The target is a putative transcriptional regulator.

Target sequence: MEIRTATEIGKCLSNQTRMQILEWLKEPEKNFPPHETLEHFNDGVCVTYIQEKAGLSQSTISTYLTNMEKCGLLISTRHGKWSYLKRNEEVIKQFTDFIS

Starting nanobody (VHH) sequence, numbered sequentially along the chain: EVQLVESGGGVVQPGGSLRLSCAASGFTLSSARNYWYRQAAGIERELIASIDRRGPTWYVDSVKGRFTISRDNSENTMYLQMNSLRAEDTGLYYCASFETGDDDDDIKASYWGQGTLVTVSS

This is the structural model for those sequences.
Amino acid sequence: MEIRTATEIGKCLSNQTRMQILEWLKEPEKNFPPHETLEHFNDGVCVTYIQEKAGLSQSTISTYLTNMEKCGLLISTRHGKWSYLKRNEEVIKQFTDFIS
Amino acid sequence: EVQLVESGGGVVQPGGSLRLSCAASGFTLSSARNYWYRQAAGIERELIASIDRRGPTWYVDSVKGRFTISRDNSENTMYLQMNSLRAEDTGLYYCASFETGDDDDDIKASYWGQGTLVTVSS
């Protein structure tokens, strides 16, 4: 991992809510209500469920999730018109290896 | 005009019970995902219970078995029955409703109540 990439991840993690989203996504079945339509979390949690759990404004959560995806911490998968987000474990491992 | 109005908060001893109500006007609760949150002093607001449009419920582990969310469609009101209350349950309790499309799609509208205070004091 290059130092510039690690710096962008560090900037993204410098927010308590963005860190909390990563923690929630470790155990989606424990931390989120079941999806109504896609009844599993194999490809992550629907954006709207993350917004609802956080209980913050839609614009704030949307910005946070976009930043986390752009910096590589989250992987987005589409099912029809919906986006589902899960942890990018490879990037997270590369970052922790870089700073250790 | 859309409103969510919480009521039923108060002071109760540990081990006691309270029932919170959330009355909706201007939209139909059964067309939305409905939630209870709580916020203790110095802590981020925490989602604690949900009831989806089809009726399934979910609870955070810290309240599972003690709290029960329910919805009365004829009264357009949802409830949170809180049993076996503990000091750590003290906080401001909010209801919220997220009107959604046919699927898990983006929220069309979100509505929030003003909150009702629950104090569990020994």

Every structure and binding outcome here is predicted by computation rather than measured.

Trial 1 applies Y35N/F98K/I107K to the starting design, the first template (the best design so far). All three binder residues rest against target Glu52, with Tyr35 hydrogen-bonding to it and Ile107 also touching target Thr48. The edits make predicted binding weaker. No reliable pose emerges, but stripping the packing around Glu52 may cost more than two added positive charges return.

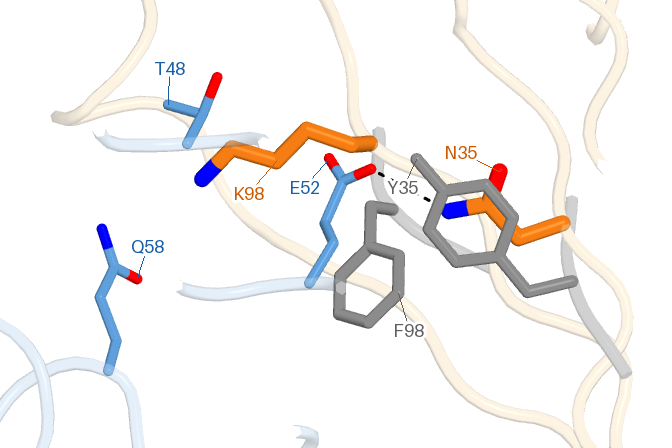
F98K and Y35N beside target Thr48, Glu52 and Gln58, with old side chains gray, new ones orange and target residues blue. Here and below, any dashes link polar atoms that lie close in one sampled model; only those that persist from model to model count as bonds in the text.

Trial 2 is D52E/W58F/D106E. Binder Asp52 sits against the like-charged target Glu36, and Asp106 grazes target Thr48 and Gln58. Trp58 covers target Asn31 through Pro34 and hydrogen-bonds to the Phe32 backbone. From what the model says, the combination likely diminishes binding greatly. The pose is uncertain. Phenylalanine lacks tryptophan's ring NH, which may contribute.

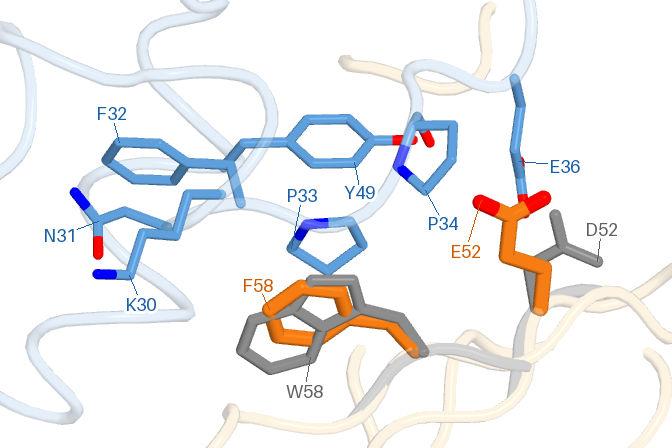
W58F and D52E, overlaid on the earlier pose, near target Lys30 through Pro34, Glu36 and Tyr49.

Trial 3 is R53K/W58L/D104S. Arg53 forms a salt bridge with target Glu36, Trp58 lies over the target's Phe32 region, and Asp104 hydrogen-bonds to the target backbone at Glu36 and Thr37. The predicted verdict is an impaired binder. It cannot be placed reliably, and any of the three shortened side chains could be responsible.

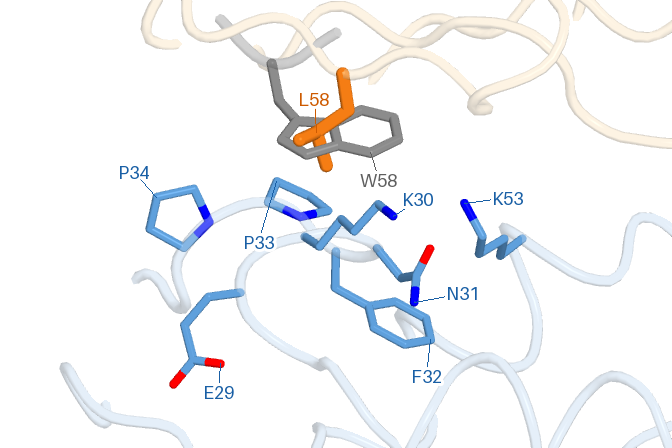
W58L beside target Glu29 through Pro34 and Lys53.

Trial 4 is D105G, in CDR3, where Asp105 leans on target Trp82. Computed affinity is greatly improved, and this variant becomes the template. Gly105 itself makes little contact, but neighboring Asp104 gains packing on target His35 and a hydrogen bond to the target's Leu38 backbone. Glycine probably lets this very acidic loop settle more closely around Asp104.

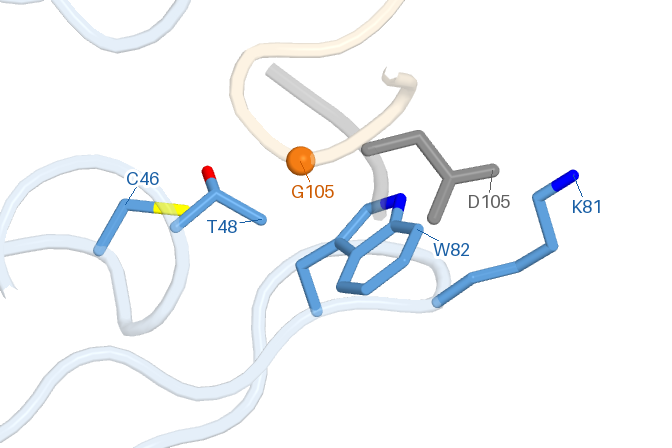
D105G beside target Cys46, Thr48, Lys81 and Trp82.

Trial 5 is D106P, at a CDR3 residue that only brushes target Trp82. The edit makes predicted binding much weaker. Proline packs against Trp82, but binder Arg33 and Arg53 lose contacts with target Glu36, and Arg54 loses its salt bridge to target Glu39. A stiffer loop may shift the binder away from this acidic patch.

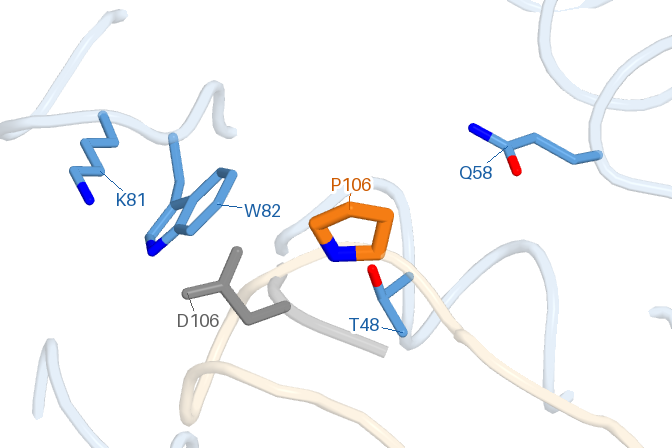
D106P beside target Thr48, Gln58, Lys81 and Trp82.

Trial 6 is T100S/D104G/G105D. Thr100 and Gly105 hardly reach the target, whereas Asp104 hydrogen-bonds along target Glu36 through Leu38. According to the model, the edits likely have little effect on binding, so the template stays. Gly104 bonds to the target's Lys81 backbone, and Asp105 engages target Arg78 and Ser83. These contacts may offset lost salt bridges from binder Arg33 and Arg54.

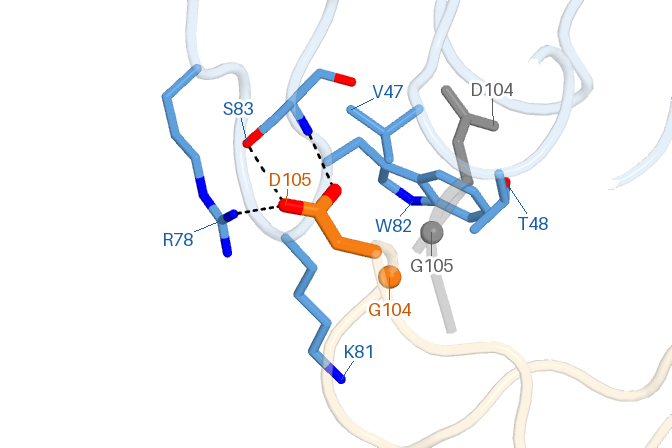
D104G and G105D near target Arg78, Lys81, Trp82 and Ser83, with the old binder overlaid on the new pose.

Trial 7 is D52N/R54N/D104T. Asp52 and Arg54 touch target Glu36, Arg54 pairs with target Glu39, and Asp104 grips the same loop. The modelled verdict is an impaired binder. Asn52 gains hydrogen bonds to target Pro34 and Tyr49, but Asn54 and Thr104 make only glancing contact. The losses plausibly outweigh the gains.

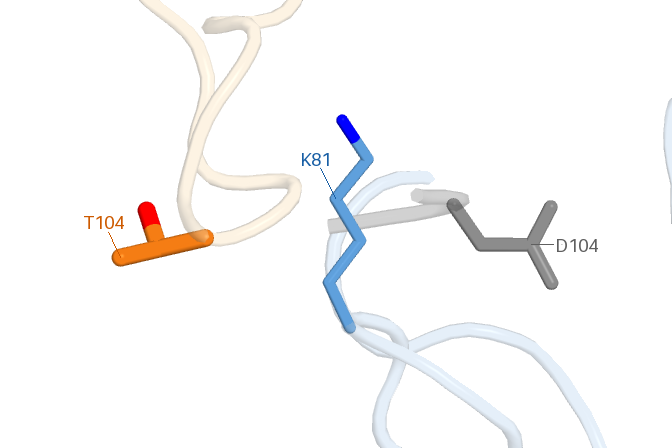
D104T near target Lys81, with the old binder overlaid on the new pose.

Trial 8 is D106M, replacing the aspartate that skims target Trp82. Predicted affinity is maintained, and the template is unchanged. Methionine lies against Trp82, as proline does, which suggests that proline's penalty comes from its backbone constraint and that packing here adds little.

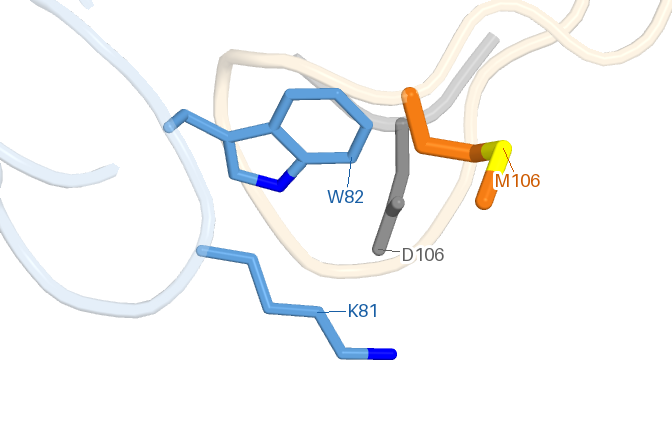
D106M beside target Lys81 and Trp82.

Trial 9 is D102S, at a CDR3 residue whose backbone hydrogen-bonds to target Thr37. The edit leaves computed binding about the same and is not kept. Serine retains the bond, so the side chain seems to matter little.

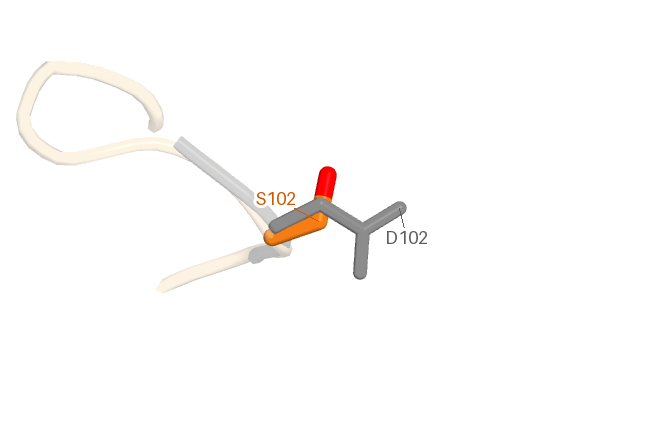
D102S, with no target residue near enough to draw.

Trial 10 is R54N alone. In CDR2, Arg54 rests on target Glu36 and forms a salt bridge with target Glu39. The model indicates that the edit likely diminishes binding sharply. Short, neutral asparagine only grazes Glu36. The probable cause is that Glu39 loses its partner with no new contact to compensate.

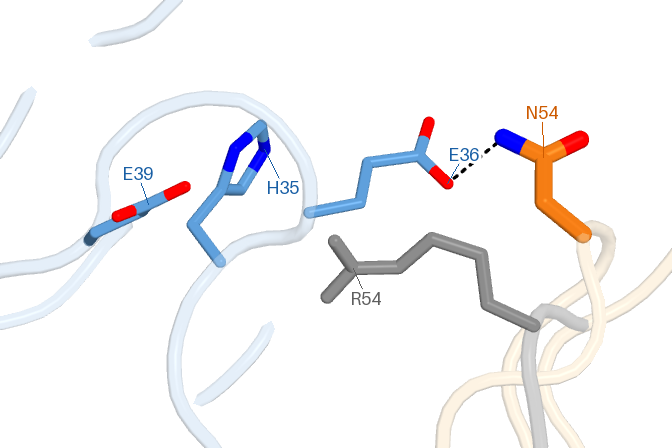
R54N beside target His35, Glu36 and Glu39.

Trial 11 is D102W/D104F/G105F. Asp102 bonds to target Thr37, Asp104 nestles among target His35, Thr37, Cys46, Tyr49 and Tyr84, and Gly105 skims target Trp82. The predicted verdict is a severely impaired binder. No dependable pose is available, though three bulky aromatics may simply not fit where CDR3 meets the target.

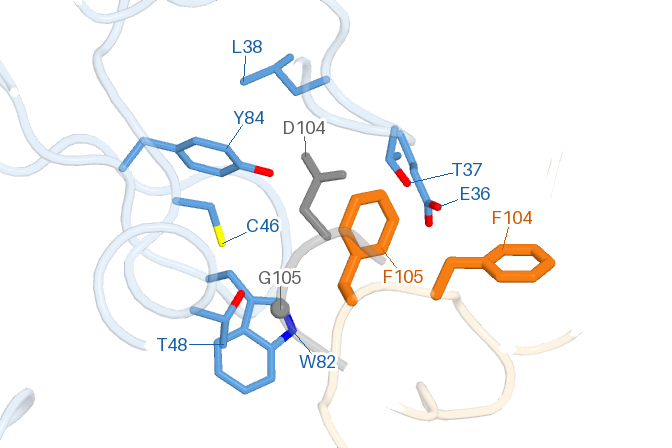
D104F and G105F, overlaid on the earlier pose, near target Thr37, Cys46, Trp82 and Tyr84.

Trial 12 is P56R, at a CDR2 proline with no consistent target contact. Computed affinity is improved, and the edit joins the template. Arg56 lies against target Pro34, hydrogen-bonds to the His35 backbone and forms a salt bridge with Glu39. Its length and charge appear to suit this acidic target loop.

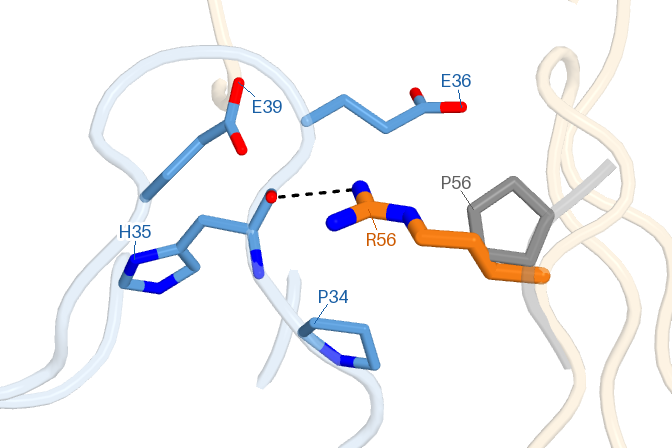
P56R beside target Pro34, His35, Glu36 and Glu39.

Trial 13 is W58Q/T100N/D106F. Trp58 bonds to the target backbone at Lys30 and Phe32, Thr100 brushes target Glu36, and Asp106 now engages target Lys81 and Trp82. The edits make predicted binding much weaker, leaving no trustworthy pose. Every variant lacking Trp58 fares worse, which suggests its broad ring matters, although none changes it alone.

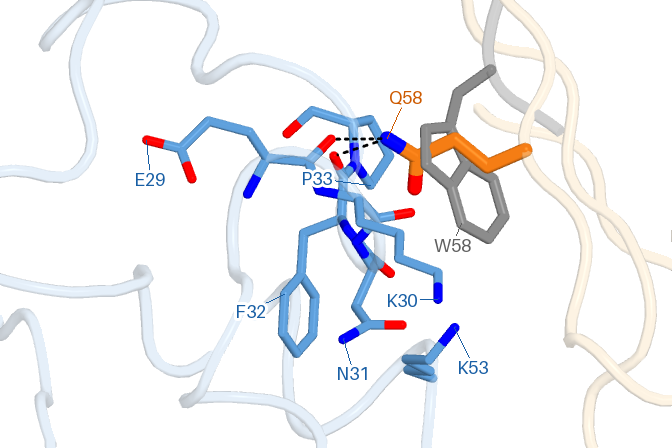
W58Q beside target Glu29 through Pro33 and Lys53.

Trial 14 is D104T alone. Asp104 hydrogen-bonds to target Tyr84 and the backbone of target Glu36 through Leu38. Going by the model, the edit likely has little effect on binding, and the template stands. Threonine keeps bonds to target Thr37 and Leu38 and much of the packing, so the negative charge seems dispensable.

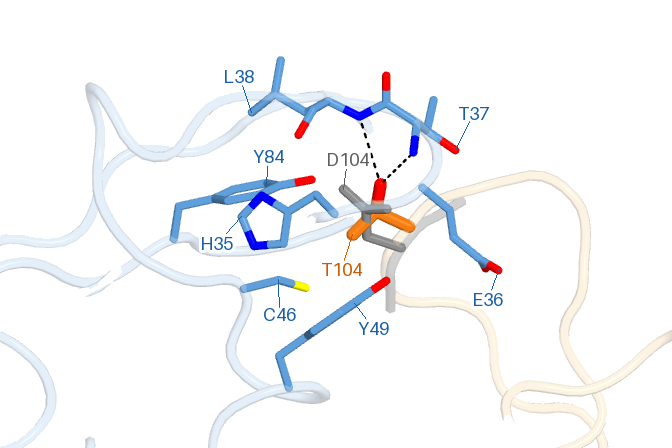
D104T beside target His35 through Leu38, Cys46, Tyr49 and Tyr84.

Trial 15 repeats R54N on the template carrying Arg56, where Arg54 still pairs with target Glu39. The predicted verdict is an equivalent binder, and Arg54 is retained. Asn54 again scarcely reaches target Glu36. Arg56 probably covers Glu39, which would explain the contrast with trial 10.

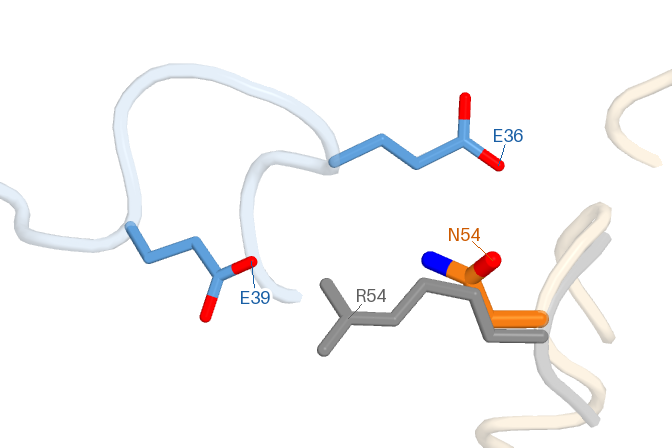
R54N beside target Glu36 and Glu39.

Trial 16 is T100I/D104T/D106G. Thr100 grazes target Glu36, Asp104 holds the target loop around Thr37, and Asp106 bonds to target Lys81 and Trp82. Modelled affinity is improved, and all three edits enter the template. Ile100 and binder Asp102 now press on Trp82, and the backbone of binder Asp103 bonds to Lys81, while Thr104 and Gly106 make little contact. CDR3 seems to resettle around the target's aromatic ring, but no single edit can take the credit.

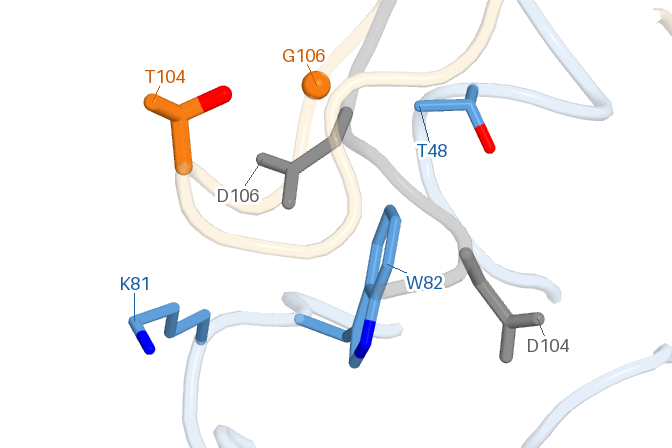
D104T and D106G near target Thr48, Lys81 and Trp82, with the old binder overlaid on the new pose.

Trial 17 is R53H. In CDR2, Arg53 holds target Glu36 through packing, a backbone hydrogen bond and a salt bridge. The edit makes predicted binding much weaker. Histidine still touches and hydrogen-bonds to Glu36, but the salt bridge goes, and binder Arg33 and Asp52 lose their packing there. A long, positively charged side chain is probably needed.

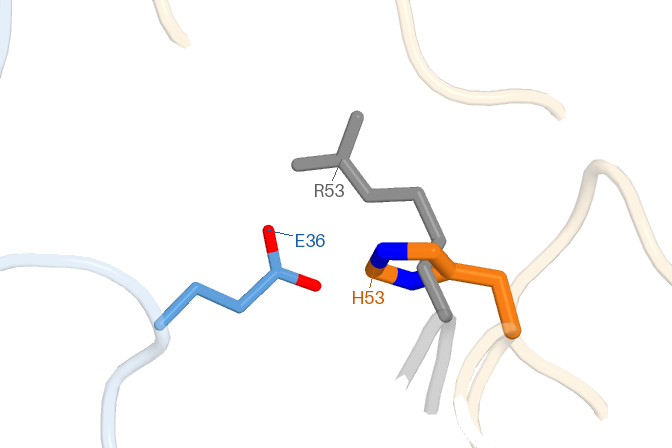
R53H beside target Glu36.

The best design in the series comes from trial 16. It carries P56R/T100I/D104T/D105G/D106G and is predicted to bind far better than the start, with a confidently modelled interface.

Final sequence: EVQLVESGGGVVQPGGSLRLSCAASGFTLSSARNYWYRQAAGIERELIASIDRRGRTWYVDSVKGRFTISRDNSENTMYLQMNSLRAEDTGLYYCASFEIGDDTGGIKASYWGQGTLVTVSS

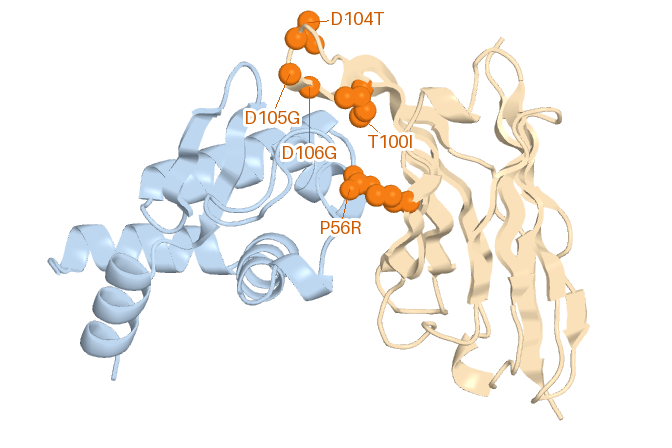
The whole final complex, with the target pale blue, the binder pale orange and side chains that differ from the start as orange spheres.

The predictions favor arginines around the target's acidic residues: binder Arg33 between Glu36 and Glu52, Arg53 on Glu36, and at least one at position 54 or 56 within reach of Glu39. They also favor keeping binder Trp58 over target Asn31 through Pro33, and Tyr35, Phe98 and Ile107 around target Glu52, though that evidence comes from combined edits. In CDR3 they favor a less acidic, more flexible loop, with Gly105 and, as a set, hydrophobic Ile100 against target Trp82, Thr104 and Gly106. They argue against histidine at 53, proline at 106, aromatics at 102, 104 and 105 together, and leaving target Glu39 unpaired without compensating contacts.